Biochemist: The target is a YHS domain-containing (seleno)protein from an unclassified Mesorhizobium.

Target sequence: MLAAPGLARATDLINQSSDGIAIRGYDTVAYFTDAKAVKGSEEFSYTWLGATWHFASAKHRDLFASDPVKYAPQYGGYCSDAMVDGFTANANPEAWRIVEGKLYLNTSQAALLEWELNTAEEIERADFQWGVIKANLTH

Starting nanobody, numbered sequentially along the chain: EVQLVESGGGLVQAGGSLRLFCAASGFTVSKYLMAWLRQAPGKRREWVALIYRSGSTRYADSVKDRFTISRDNAKNTVSLQMNSLKPEDTAIYFCARGEKDNDVLWGQGTQVTVSS

In silico complex, binder last:
Amino acid sequence: MLAAPGLARATDLINQSSDGIAIRGYDTVAYFTDAKAVKGSEEFSYTWLGATWHFASAKHRDLFASDPVKYAPQYGGYCSDAMVDGFTANANPEAWRIVEGKLYLNTSQAALLEWELNTAEEIERADFQWGVIKANLTH
Amino acid sequence: EVQLVESGGGLVQAGGSLRLFCAASGFTVSKYLMAWLRQAPGKRREWVALIYRSGSTRYADSVKDRFTISRDNAKNTVSLQMNSLKPEDTAIYFCARGEKDNDVLWGQGTQVTVSS
């Protein structure tokens, strides 16, 4: 067991692999600059909020480091549709959308399209649910 | 100033009913998602019921068909009618308002104790 003594492993603030890699190693800056899902490299990395983030270039890493909140996905990179119901579920980095300058991830393209049809209420509810989850993680 | 104040908590026998009230000041409840959450001893806060700006409602499975959230826009309040109460419903109940930046405005909470 690798967890600290006396504590059960809790939901991470950032959706990350067991070895601490955020968002399955995808370059989250590329969604904004290139409008596409791009796998990053361990060569270009940055540690933020307890996770290691990978980027496709030093330029993208430096952009992220300068403003991580701008380039990170909403809800820690957990699925936006599942967040509507207050669950942290893994997301597919290929199923993404930027809405009003904010990056959202989903489990599939189909889930993304359904989510888009009701975006105002879905975002409102997911924002609330994530706020509750964060409060529980920090006490 | 903006605040939420819960009331209506107390001690009630299993199978009984209780109605909680949340008085809001400094903002209009109908312009926000409003919710009730609860926290049992040693547990995390969990949502119980919510009402969208549209008036649509959602409930956690554990309270569905027993609890009803409602909104009184004239009085600027949100309430939670709790029927068929069980000992498992014992908790501090919080009124909450959603925020755009993933923050949540909380009330002080009101204690509900259900005895068997």

Structural biologist: None of these binders has been made or tested; all structures and binding effects are predictions.

Biochemist: The first variant is L33R/Y52E. In the binder, L33 of CDR1 rests on target E124 and F128, with a backbone hydrogen bond to E124, and Y52 of CDR2 lies against target E121 and R125. Does the pair bring stronger binding?

Structural biologist: No, predicted binding weakens sharply, and no reliable bound arrangement emerges. Arginine may suit the ring of F128 poorly, and glutamate may repel E121, but the effects can't be separated.

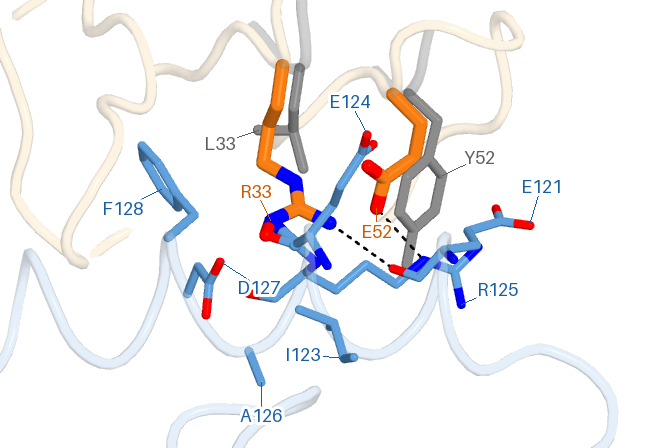
L33R/Y52E near target E121, E124, R125 and F128, with old side chains gray, new ones orange and target residues blue. These views use one predicted model apiece and draw its polar contacts as dashes; the description keeps to bonds found in a majority of the models.

Biochemist: In S54K/K100F, binder S54 starts out hydrogen-bonded to target E121, while K100 in CDR3 grazes target K102 and D127. Better or worse?

Structural biologist: Far worse in the prediction. The placement of the nanobody is too uncertain for contacts to explain why, and the starting design remains the parent.

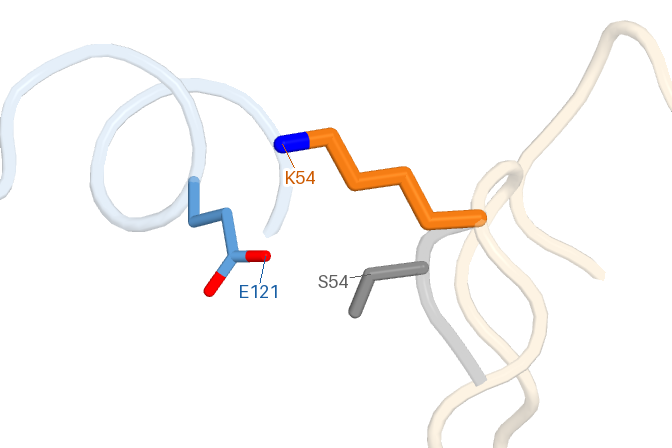
S54K beside target E121.

Biochemist: Y52R/N102Q replaces the tyrosine on target E121 and R125, plus a CDR3 asparagine that touches target W130 and hydrogen-bonds to D127, backbone included. The predicted consequence?

Structural biologist: Improvement. R52 forms a salt bridge with E121, despite the nearby positive charge of R125. The longer Q102 hydrogen-bonds to target Q74, D127 and W130 and reaches Y75. Binder W47, V104 and W106 add contacts along the target helix, while L33 and S54 lose their hydrogen bonds. Either mutation could be responsible, and both go into the new parent.

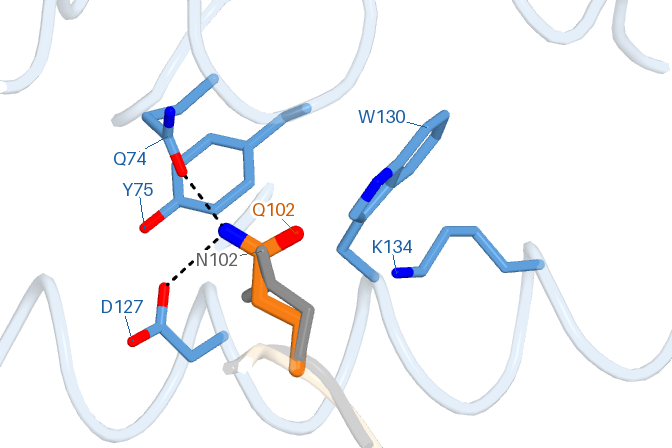
N102Q among target Q74, Y75, D127, W130 and K134.

Biochemist: Binder A96 sits against target F128. What does A96V do to the interaction?

Structural biologist: It loosens the modelled interaction. Valine still meets F128, but binder R44 and W106 lose their packing against target N136 and A135, respectively. The branched side chain may nudge the framework away from that end of the helix.

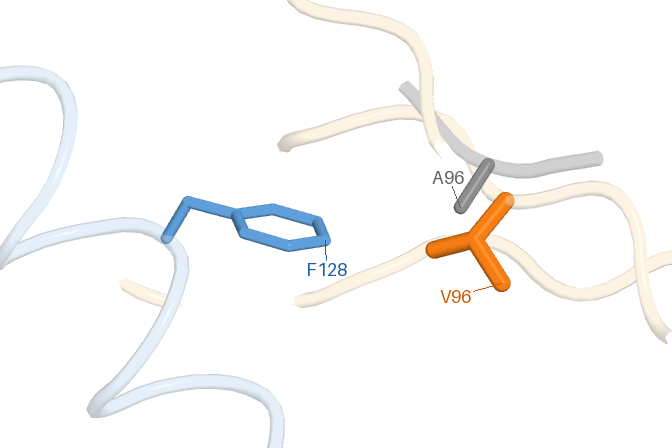
A96V beside target F128.

Biochemist: In this parent, L33 touches target E124, R125 and F128. Verdict on L33N?

Structural biologist: Predicted to be highly detrimental, with no dependable docking. Asparagine is close to leucine in size but polar, so the loss of a hydrophobic partner for F128 is a likely cause.

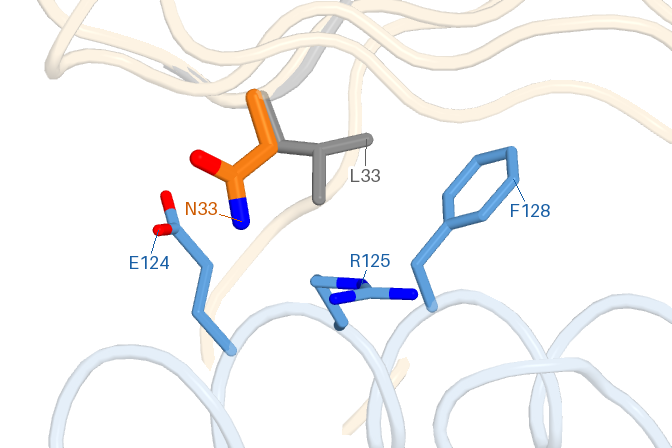
L33N laid onto the parent's pose, with target E124, R125 and F128.

Biochemist: L50 in CDR2 only brushes target R125 and Q129. Does L50F bind more strongly than the parent?

Structural biologist: No, computed binding weakens. The ring reaches target F128 and Q129, but binder R52 stops packing against R125. The added bulk may disturb its neighbors more than it helps.

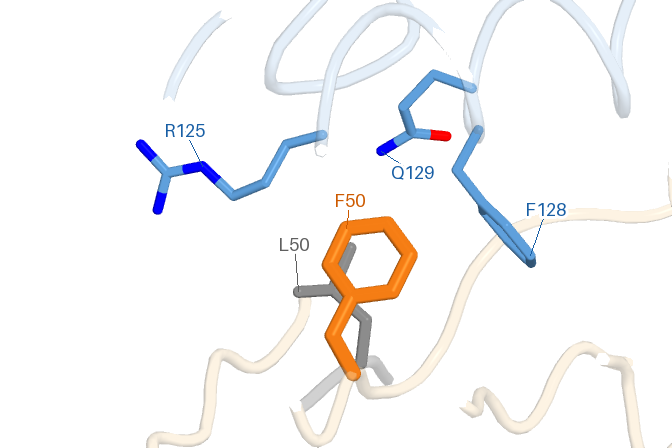
L50F with target R125, F128 and Q129.

Biochemist: E99 in CDR3 has no lasting contact with the target. If I'm considering ordering E99D, should I expect better or worse binding?

Structural biologist: Better; predicted binding improves greatly, and this becomes the parent. D99 itself only skims target D127. The gains appear in CDR2, where R52 packs against target E124, R53 makes a backbone hydrogen bond to it, and R58 forms a salt bridge with target E121. Binder Q102 loses its bond to target W130. The shorter acid may reshape CDR3 and let the whole nanobody seat differently, though its own contacts don't explain the gain.

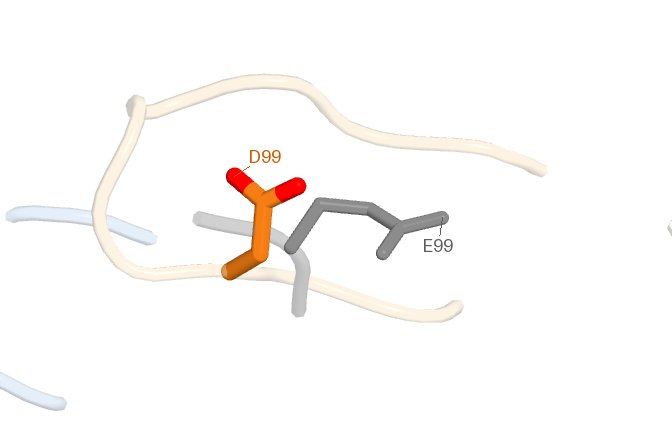
E99D, with no target residue close enough to be drawn.

Biochemist: Next door, binder G98 makes glancing contact with target F128. A verdict on the prediction on G98R?

Structural biologist: Decline. It is a steep one, leaving no trustworthy model of the complex. There may be no room for a large side chain, or the loop may need the backbone angles that glycine allows.

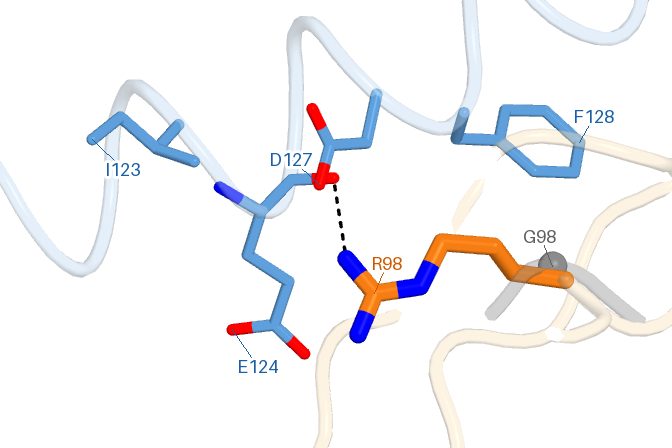
G98R near target I123, E124, D127 and F128.

Biochemist: Binder R58 pairs with target E121 while lying against the like-charged R125, and binder K100 lightly touches target K102 and D127. What does R58N/K100V do?

Structural biologist: It greatly loosens the predicted interaction. N58 hydrogen-bonds to R125 but gives up E121, and V100 just brushes D127. Binder L33 and R52 stop packing against R125, and R52 loses a salt bridge with target E124. Asparagine may be too short to span E121 and R125, but K100V could share the blame.

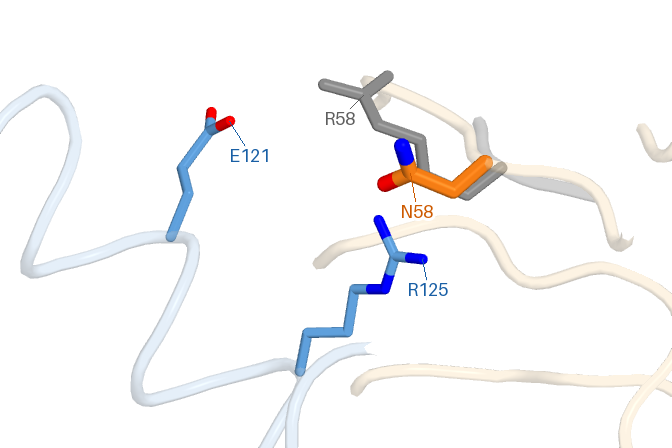
R58N with target E121 and R125.

Biochemist: L33N/G98Y changes the leucine on target E124, R125 and F128 together with the glycine at the edge of F128. Verdict?

Structural biologist: Strongly detrimental in the prediction, with no settled binding mode. L33N alone does similar damage in an earlier parent, so this says little about the tyrosine.

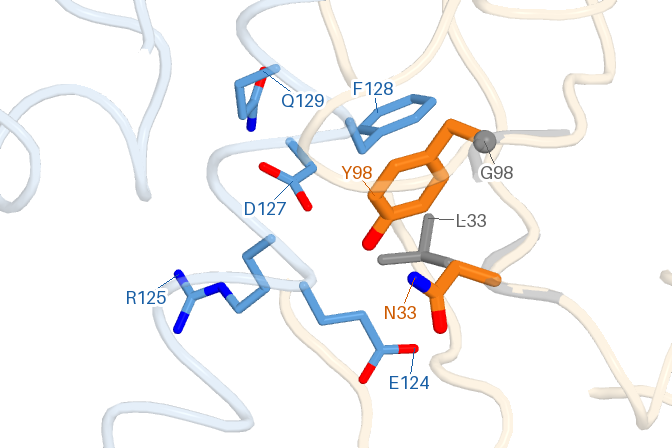
L33N/G98Y laid onto the parent's pose, near target E124, R125, D127 and F128.

Biochemist: Binder R53 makes a backbone hydrogen bond to target E124. Does R53H strengthen binding?

Structural biologist: No, binding is expected to weaken. Histidine hardly reaches E124, the hydrogen bond goes, and binder R52 also stops packing there. Binder Q102 trades contact with target Y75 for a bond to K134. A long, flexible, positive side chain probably holds CDR2 against this acidic spot better than a short, mostly neutral ring.

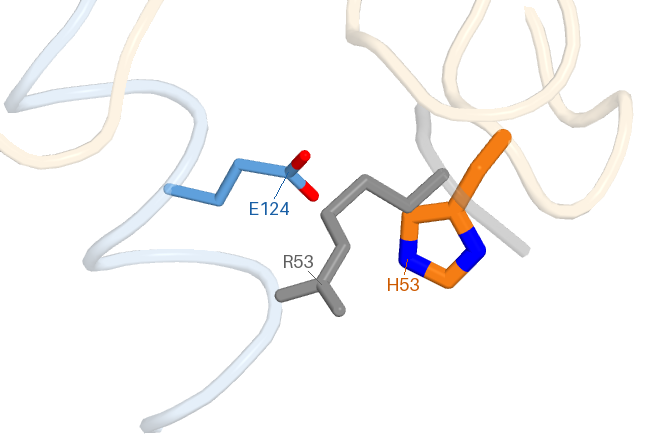
R53H beside target E124.

Biochemist: Binder R52 lies across target E121, E124 and R125, with salt bridges to both glutamates. The computed effect of R52L?

Structural biologist: Improvement. Leucine covers the same residues without the salt bridges. Binder W106 gains target V132, while L37 and L50 lose their packing against target F128 and R125. Charged side chains have hydrocarbon stems, and leucine plausibly rests on these while avoiding repulsion from R125 and the cost of stripping water from a charge. R52L joins the parent.

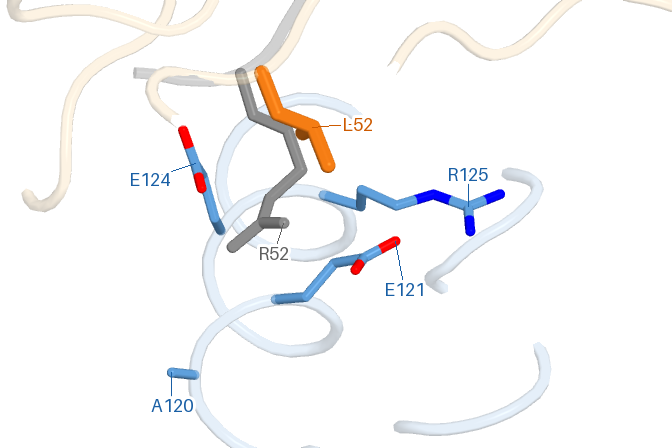
R52L among target A120, E121, E124 and R125.

Biochemist: Binder Q102 now hydrogen-bonds to target Q74 and D127, and binder D103 has no consistent partner. What does Q102N/D103N do?

Structural biologist: It loosens the interaction in the model. N102 bonds to the backbone of D127 and touches target W130 but loses Q74, while N103 stays unengaged. The shorter reach is a plausible cause, although removing the charge at 103 may matter too.

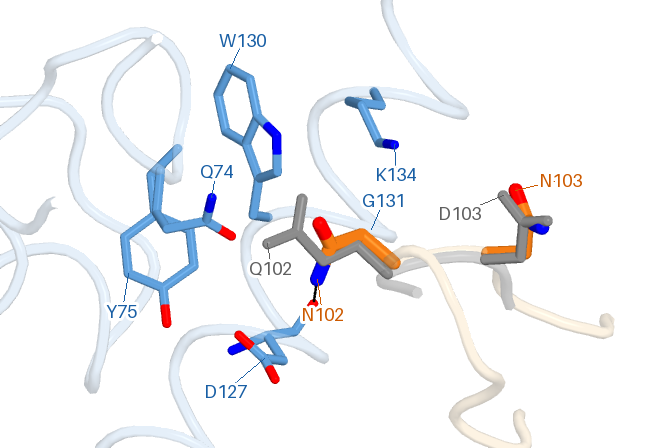
Q102N/D103N near target Q74, Y75, D127 and W130.

Biochemist: Binder R53 has both a salt bridge and a backbone hydrogen bond to target E124 here, and binder V104 nestles against target F128, G131 and V132. Verdict on R53K/V104L?

Structural biologist: Neutral, as predicted, so the parent stays. K53 keeps the backbone bond and packing without the salt bridge, and L104 covers the same patch as valine. Binder L37, W47 and L50 pick up F128 as A96 loses it, and W106 leaves V132. Both conservative changes may be tolerated, or their effects may cancel.

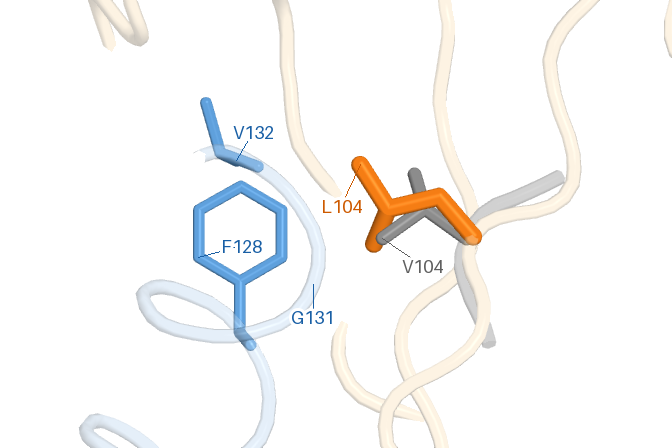
V104L with target F128, G131 and V132.

Biochemist: R58Y replaces the arginine that pairs with target E121 and leans on R125. Does it give stronger binding?

Structural biologist: No, predicted binding about matches the parent's, and R58 is kept. Tyrosine hydrogen-bonds to E121 and still lies against R125. Binder S56 adds a bond to E121, and L37 and L50 meet target F128. Reaching both E121 and R125 seems to matter more here than carrying a charge.

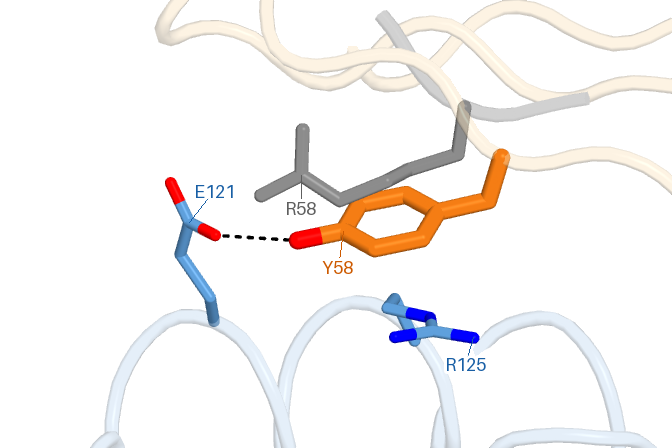
R58Y with target E121 and R125.

Biochemist: Binder D99 and K100 both skim target D127, and K100 also grazes target K102. Is D99R/K100Y better or worse?

Structural biologist: Worse; computed binding drops. The light contacts persist and binder Q102 even regains its bond to target W130, so the contacts offer no explanation. A change in the loop's preferred shape is possible, from either mutation.

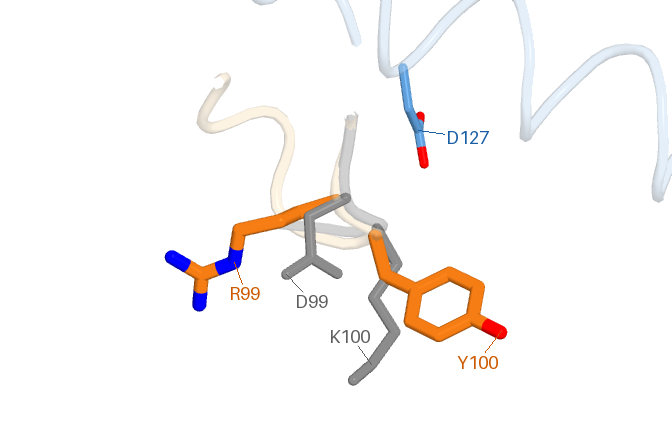
D99R/K100Y near target D127.

Biochemist: Now G98Y alone, at the glycine that just reaches target F128. A verdict on the prediction?

Structural biologist: Decline, and a large one. Tyrosine presses against target E124, D127 and F128, and binder W47 and L50 gain contact with F128. But binder L52 and R53 lose their packing against E124, and the R53 backbone bond goes too. The ring appears to wedge CDR2 away, which fits the idea that arginine is also too big here.

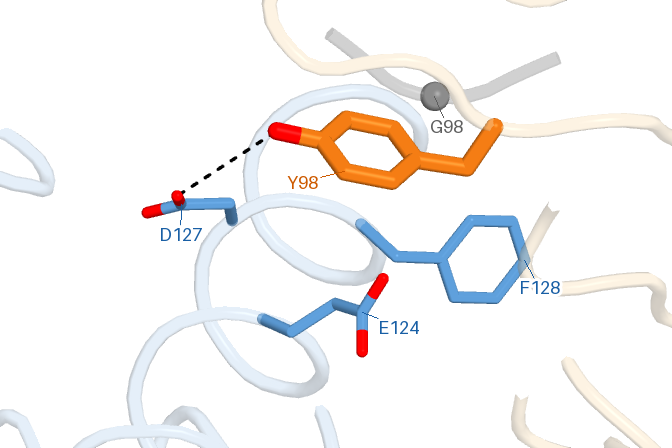
G98Y with target E124, D127 and F128.

Biochemist: Binder L33 currently rests on target E124 and F128. What does L33Q do to the interaction?

Structural biologist: It is predicted to loosen it. Glutamine keeps both contacts, while binder L37 gains F128 and W106 loses target V132. As with asparagine, a polar amide probably makes a poorer neighbor for the aromatic ring than leucine does.

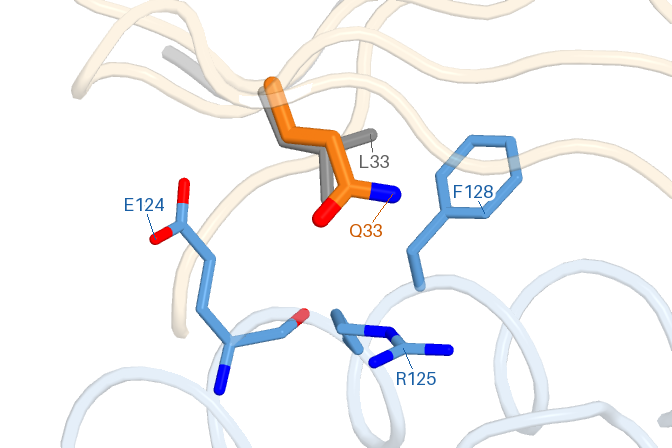
L33Q with target E124, R125 and F128.

Biochemist: Which design comes out best overall?

Structural biologist: The one carrying Y52L/E99D/N102Q, with position 52 reached by way of arginine. It is predicted to bind far better than the start, and its interface is modelled with confidence.

Final sequence: EVQLVESGGGLVQAGGSLRLFCAASGFTVSKYLMAWLRQAPGKRREWVALILRSGSTRYADSVKDRFTISRDNAKNTVSLQMNSLKPEDTAIYFCARGDKDQDVLWGQGTQVTVSS

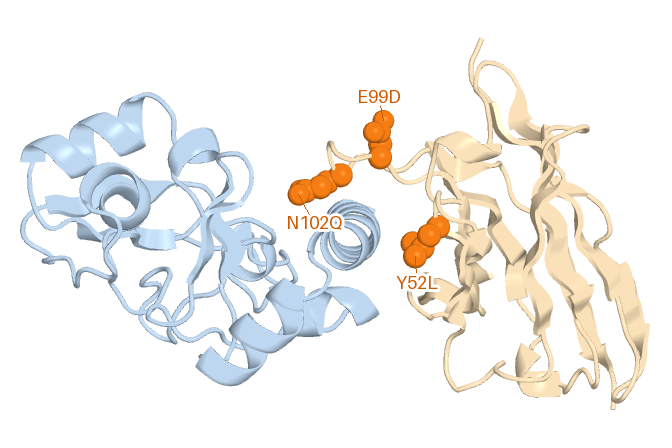
The whole final complex, with the target pale blue, the binder pale orange and side chains that differ from the start as orange spheres.

Biochemist: So what does this target want from a binder?

Structural biologist: The predictions favor a close hydrophobic fit around target F128 and V132. Binder L33, A35, A96 and V104 surround F128, while L37, V104 and W106 cover V132. The framework extends the contact, with W47 on target Q129 and R44 and R45 at target N136.

On the charged stretch formed by target E121, E124 and R125, they favor leucine over arginine at binder position 52, a long positive side chain at 53, and arginine or tyrosine at 58. In CDR3 they favor aspartate over glutamate at 99, apparently through an indirect effect. Glutamine at 102 looks useful for linking target Q74 and D127, though no variant isolates it.

They disfavor polar replacements at binder position 33 and extra bulk at 50, 96 and especially 98. Near target F128, a larger side chain can keep or add contacts of its own while costing the binder contacts elsewhere along the helix.